Mutating a nanobody against a halobacterial ArsR family regulator

The target was an ArsR family transcriptional regulator from Halobacteria, possibly a single domain of the full protein. The binder was a nanobody of 121 residues.

Target sequence: MSETDTGAADAGPFAEQQRLFTLLSQDTRHLIIQELLGHPAHLMSLAELEYMTGKSQAAIKDQLETLIDAGLLARYTYDPSEGTRDLPSQFYGFTEQGVEVLHDYKYLRGLPVARALYENTRKTEKIERHESAPRPELPDGVADALEFDEPDLDAVDGGTNR

Starting nanobody: QVQLVESGGGLVQAGGSLRLSCAASGFISSNYVAWWYRQAPGKEREWVAAIRGINGRTWYADSVKGRFTISRDNAKNTVYLQMNSLKPEDTAVYYCNVQDYISGRPMKNYWGQGTQVTVSA

This is the structural model for those sequences.
Amino acid sequence: MSETDTGAADAGPFAEQQRLFTLLSQDTRHLIIQELLGHPAHLMSLAELEYMTGKSQAAIKDQLETLIDAGLLARYTYDPSEGTRDLPSQFYGFTEQGVEVLHDYKYLRGLPVARALYENTRKTEKIERHESAPRPELPDGVADALEFDEPDLDAVDGGTNR
Amino acid sequence: QVQLVESGGGLVQAGGSLRLSCAASGFISSNYVAWWYRQAPGKEREWVAAIRGINGRTWYADSVKGRFTISRDNAKNTVYLQMNSLKPEDTAVYYCNVQDYISGRPMKNYWGQGTQVTVSA
């Protein structure tokens, strides 16, 4: 939610709400948000986003910049992985403002469904390696807002699948 | 709060073997990924091996394939790195990293303090 004094020619009391609806509803931005909500770390590399959304890397980059400029997402760098071959060091995730907007617009109620959809998507070896790569922790305010009760996924024996 | 403790480092002659351990002193879910990294003086840190706790899938850096084996004992909350045919180039501080994917909670990322491995010619 924007708290700025408007110096622009905004039309009325619902202009900011309408702007946020437009921002959140665009096809590629919506998919980016959905995948970030479902991801177990809530932080995704560009390669992960390209694969999981099915959109081109150029389209993903453009929409990420829009979401970052709006203050909903941030770029997170994991310094210990910079220069490391075959591992990502740059990730995208929500800001505190971003999770507040998502809470206000009821997106966070969808966390268990988003997680289930993410987990049911088949992943390549490269995407599994990116998902497994070390990455920064989200700020506490963001991490706390993204908690949900999912006890039946804890300690799943997927590794017994021969 | 979880702490990772590496052990098993030391001084060994080239061609020798060492086994490193990374033990967690707290709860780690079965759905984690553990990594071994190493860093030699004046060098960038590099990954060496990784294992996914839930299914045992492993990854190895090319420089260690065939010589190093990563394994886990989930009952002991411990990950191991068996290092065989050691070379002076393997001399480094070895670090354990664990990413713990707790059900319904954001991932937690832990690092150990490191253990020195020195391989003499």

The site included an acidic helical stretch from E125 to S132, the following loop through P134 and R135, and an acidic segment around F148, with P40, A41, Y78 and L87 alongside. The nanobody's CDR2 faced the helical glutamates, W35 and nearby framework aromatics covered L87 and P134, and CDR3 reached toward F148. Numbering runs sequentially along each chain, without an antibody scheme.

All structures and outcomes here were computed, so every statement about binding is a prediction from a modeled interface. Each step mutated the working design, the best one up to that point, and was compared with it.

The first step, R to D at position 105 in CDR3, left predicted binding about the same and was not kept. The arginine had only grazed the target's E147 and F148, while the aspartate brushed K106 in a different pose. Since the nanobody had moved, this said little about charge preference at the original spot.

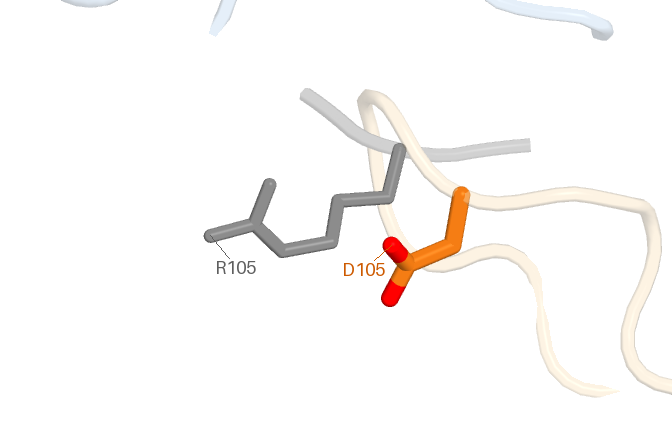
R to D at position 105, with the old binder laid onto the new pose and no target residue near enough to draw; close-ups show old side chains gray, new ones orange and target residues blue. In every panel, a dashed line is a polar contact in that particular model; a bond that most other predictions lack is treated as absent in the text.

With M to A at position 107 in CDR3, computed binding went down. The methionine had rested against the target's R135, and the variant could not be docked reliably. Alanine may have been too short to supply packing that this design needed.

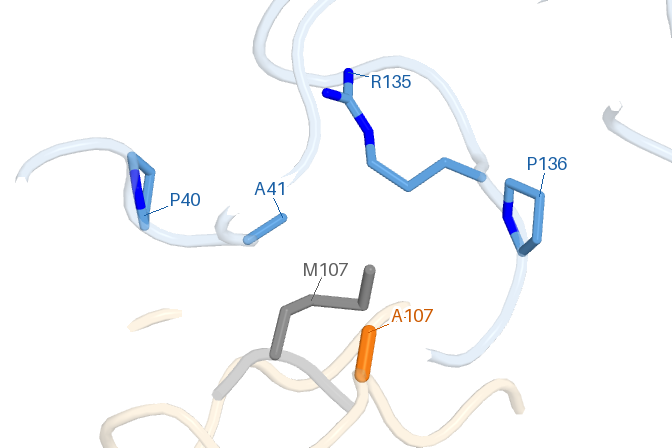
M to A at position 107, with target P40, A41, R135 and P136.

V to Y at position 33 in CDR1, together with R to P at position 52 in CDR2, ranked far lower. V33 had sat against the target's S132, while R52 had hydrogen-bonded to S132 and formed a salt bridge with E131. No dependable pose emerged. Tyrosine could have crowded the helix, and proline offers no charge, so either might have been responsible.

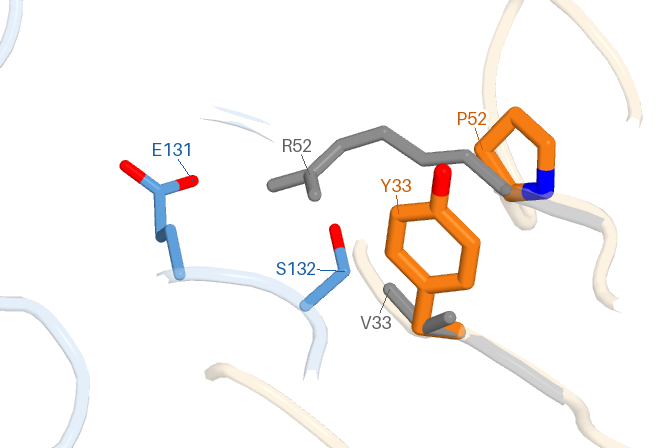
V to Y at position 33 and R to P at position 52, laid onto the earlier pose beside target E131 and S132.

V to N at position 33, with P to A at position 106 in CDR3, made predicted binding much stronger, and both entered the working design. N33 still lay against the target's S132, and A106 kept A143 but let go of E147. Elsewhere, the binder's R52 gained packing and a salt bridge with E128, and N55 hydrogen-bonded to that same glutamate. R52 lost its hydrogen bond to S132, and the binder's Q99 lost one to the R135 backbone. A better fit of CDR2 to the acidic helix may explain the gain, though neither mutation can be credited alone.

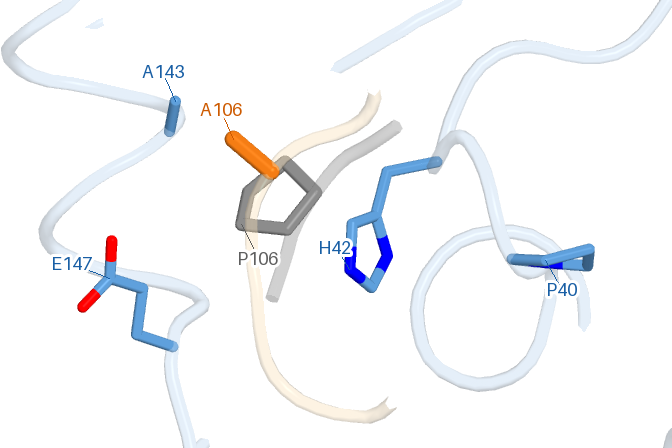
P to A at position 106, with target P40, H42, A143 and E147.

Next came Y to V at position 101 and R to N at position 105, both in CDR3, and computed binding fell sharply. Y101 had covered the target's P40 and A41, whereas valine reached only P40. In the working design, R105 now formed a hydrogen bond to the F148 backbone and a salt bridge with D149; asparagine merely leaned on E147. Lost aromatic surface and lost charge pairing were both plausible costs.

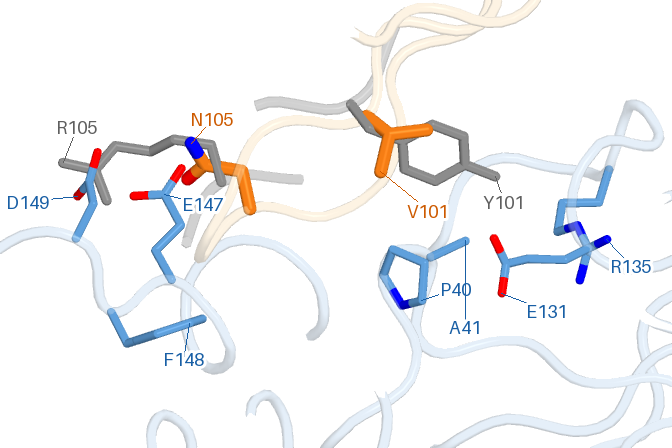
Y to V at position 101 and R to N at position 105, with target residues including P40, A41, F148 and D149.

N to T at position 55 in CDR2, combined with G to E at position 104 in CDR3, underperformed badly in silico. Threonine scarcely reached the target's E128, to which N55 had hydrogen-bonded. G104 had made a backbone hydrogen bond with F148, and glutamate gave this up while pressing against the like-charged E147. R52 regained its bond to S132, but that apparently could not offset the losses and the likely repulsion.

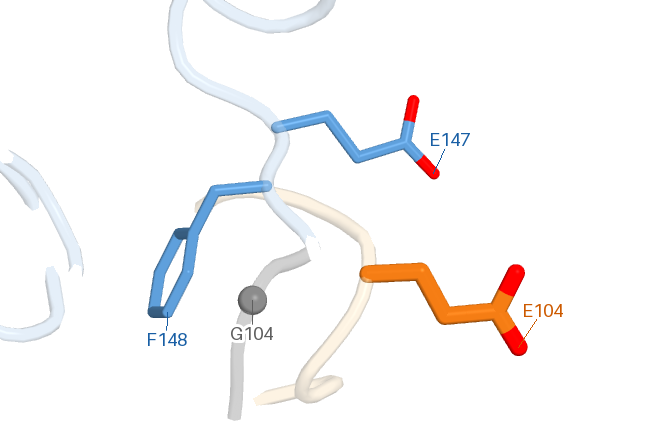
G to E at position 104, with target E147 and F148.

Predicted binding was also much weaker with N to I at position 33 and N to S at position 55. The asparagines had contacted the target's S132 and E128 respectively, and the variant had no trustworthy placement. Isoleucine is branched and nonpolar, and serine may have been too short to reach E128, but their effects could not be separated.

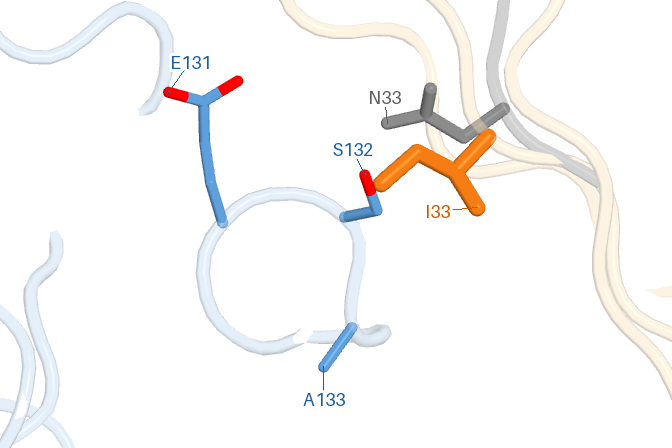
N to I at position 33, laid onto the earlier pose beside target E131, S132 and A133.

W to M at position 35 in CDR1, with S to L at position 103 in CDR3, was predicted to diminish binding greatly. W35 had spread across the target's L87, S132, A133 and P134 and hydrogen-bonded to the S132 backbone, while S103 had only skimmed R115, F148 and E150. The new pose was uncertain. Losing the tryptophan seemed the likelier cause, given how much it touched.

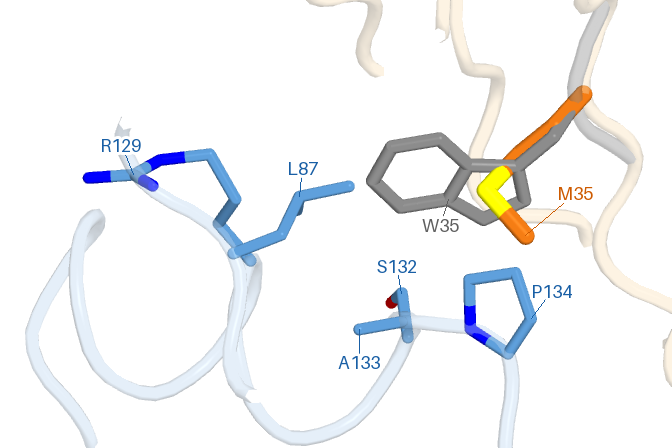
W to M at position 35, laid onto the earlier pose beside target L87, R129, S132, A133 and P134.

N to D at position 97, at the base of CDR3, ranked far lower. The asparagine had lain against the target's P134, and the variant found no convincing pose. Because the two side chains are nearly the same shape, the likely problem was a negative charge beside a nonpolar ring, on an already acidic target.

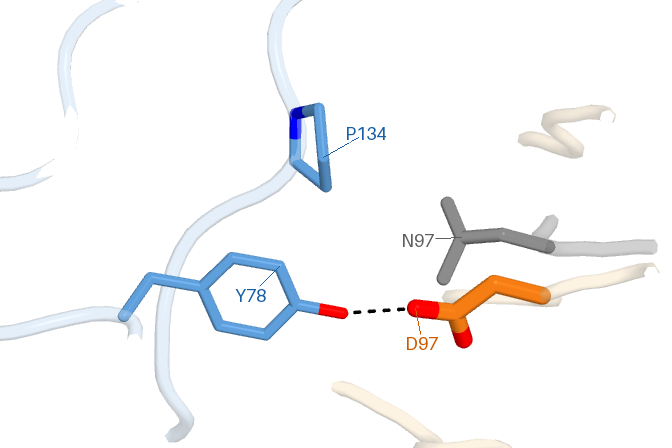
N to D at position 97, with target Y78 and P134.

Computed binding dropped steeply with N to W at position 33 and R to N at position 57 in CDR2. N33 had fitted against the target's S132, and R57 had lain along E125 while pairing with E128. The complex could not be modeled with confidence. Added bulk against the helix, the missing positive charge, or both could have been at fault.

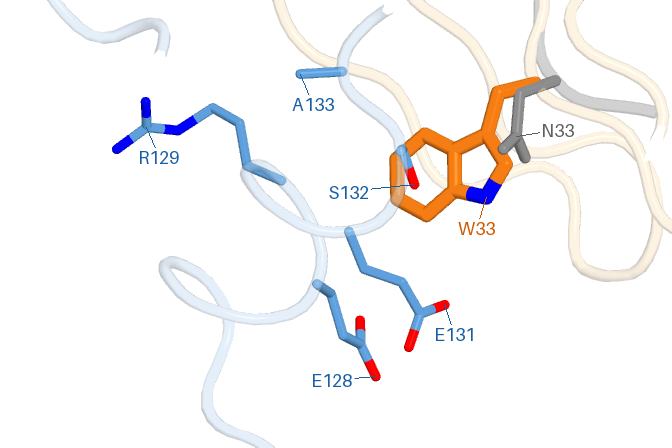
N to W at position 33, laid onto the earlier pose beside target E128, R129, E131, S132 and A133.

W to L at position 35, made alone, left predicted binding far weaker. Again there was no reliable pose. Leucine, like methionine, is hydrophobic but lacks the broad ring and NH donor of tryptophan, which suggested that covering the target from L87 to P134 and bonding to the S132 backbone took more than a greasy side chain.

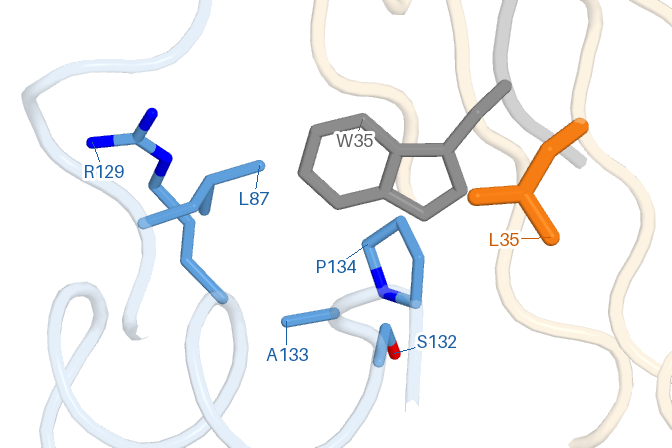
W to L at position 35, with target L87, R129, S132, A133 and P134.

R to F at position 105 sent computed binding far down. Phenylalanine could supply neither the side-chain hydrogen bonding nor the charge of arginine, which had engaged the target's F148 backbone and D149, and the docking became uncertain. The arginine seemed to matter once it made those contacts, which it had lacked in the first step.

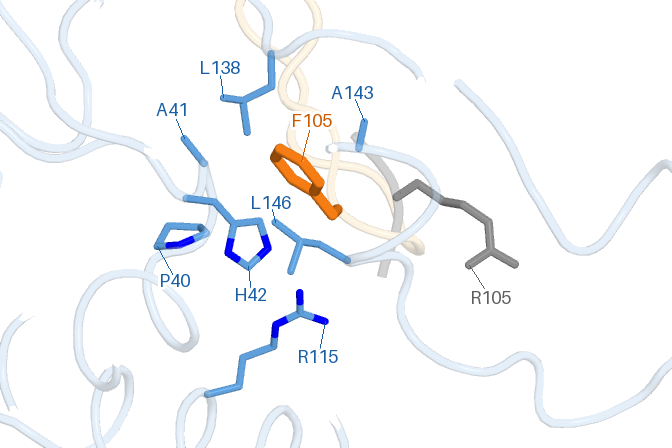
R to F at position 105, with target residues including P40, H42, R115, A143 and L146.

The pairing of N to K at position 33 and Y to G at position 101 ranked much lower, with no settled pose. Lysine put a long, charged chain where asparagine had met the target's S132, and glycine removed the ring that had covered P40 and A41. Either could have disturbed the fit.

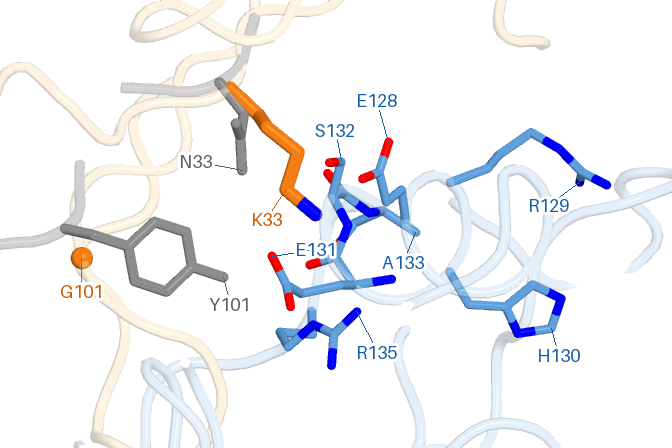
N to K at position 33 and Y to G at position 101, laid onto the earlier pose beside target residues including E131, S132 and R135.

N to W at position 97 underperformed in silico. Tryptophan still touched the target's P134, and the binder's Y101 and S103 gained hydrogen bonds to R115. However, the binder's Q99 lost both P134 and its bond to the S132 backbone, and N109 lost its bond to Y78. The large ring probably displaced its neighbors.

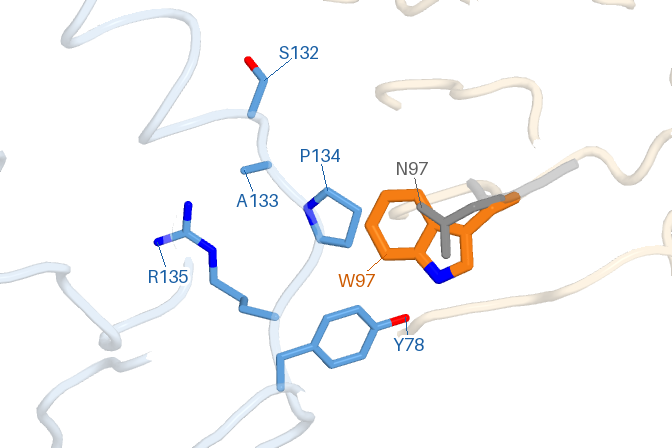
N to W at position 97, with target Y78, S132, A133, P134 and R135.

R to K at position 52, with N to I at position 55, gave far weaker predicted binding and no credible pose. R52 had bridged the target's E128 and E131, and N55 had hydrogen-bonded to E128. Lysine keeps the charge without arginine's forked hydrogen-bonding group, and isoleucine has no side-chain donor, so both may have loosened the hold on the helix.

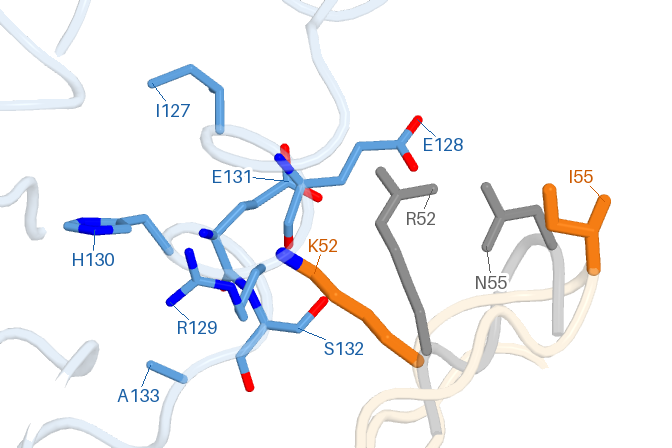
R to K at position 52 and N to I at position 55, laid onto the earlier pose beside target residues including E128 and E131.

S to Y at position 103 was predicted to boost binding and joined the working design. Where serine had hardly reached the target's R115, F148 and E150, tyrosine settled against them all. Its ring probably filled open space while its hydroxyl suited the charged surroundings. The earlier leucine here had accompanied the loss of W35, so it offered no fair comparison.

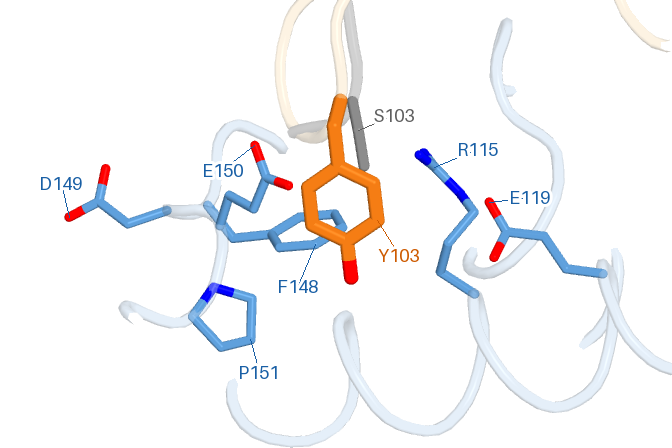
S to Y at position 103, with target residues including R115, F148, E150 and P151.

With I to P at position 102 in CDR3 and M to A at position 107, computed binding went up, and both were kept. Neither residue at 102 made a lasting target contact, and A107 retained the target's A41 while giving up R135. The binder's Y101 gained hydrogen bonds to R135 and the E131 backbone, although W59 no longer lay against S132, nor N109 against E137. Proline may have shaped the loop while alanine made room near R135. Since A107 alone had ranked lower in the starting design, its effect seemed to depend on context.

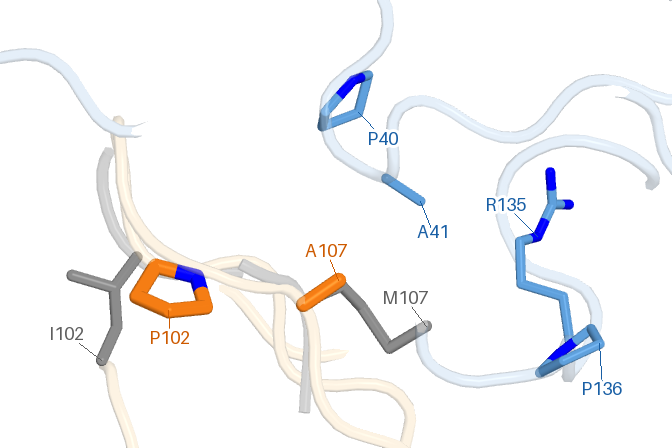
M to A at position 107 and I to P at position 102, with target P40, A41, R135 and P136.

That design was the best overall and ranked far higher than the start, with a confidently predicted interface. It carried N33, P102, Y103, A106 and A107.

Final nanobody: QVQLVESGGGLVQAGGSLRLSCAASGFISSNYNAWWYRQAPGKEREWVAAIRGINGRTWYADSVKGRFTISRDNAKNTVYLQMNSLKPEDTAVYYCNVQDYPYGRAAKNYWGQGTQVTVSA

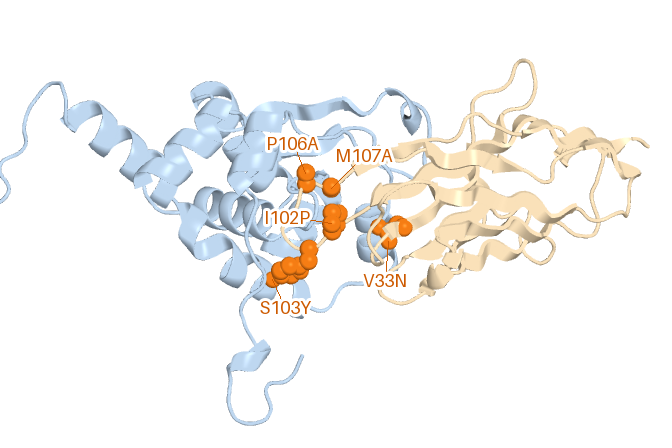
The final complex, with the target pale blue, the binder pale orange and side chains that differ from the start as orange spheres.

The predictions favored a binder with tryptophan at 35, spanning the target's L87 and S132 to P134, and a modest, neutral residue at 97 against P134. Facing the helical glutamates E125, E128 and E131, they favored arginines at 52 and 57 and asparagine at 55, with a compact asparagine at 33 beside S132, although these positions were only changed in pairs. In CDR3, they favored tyrosine at 101 over P40 and A41, tyrosine at 103 against R115 and F148, glycine at 104 for backbone pairing with F148, and arginine at 105 for D149. Proline at 102 and alanines at 106 and 107 were favored only in combination with other changes. The things to avoid were smaller hydrophobics at 35, acid or bulk at 97, and loss of the engaged arginine at 105, with more tentative warnings against large side chains at 33 and negative charge near the target's E147.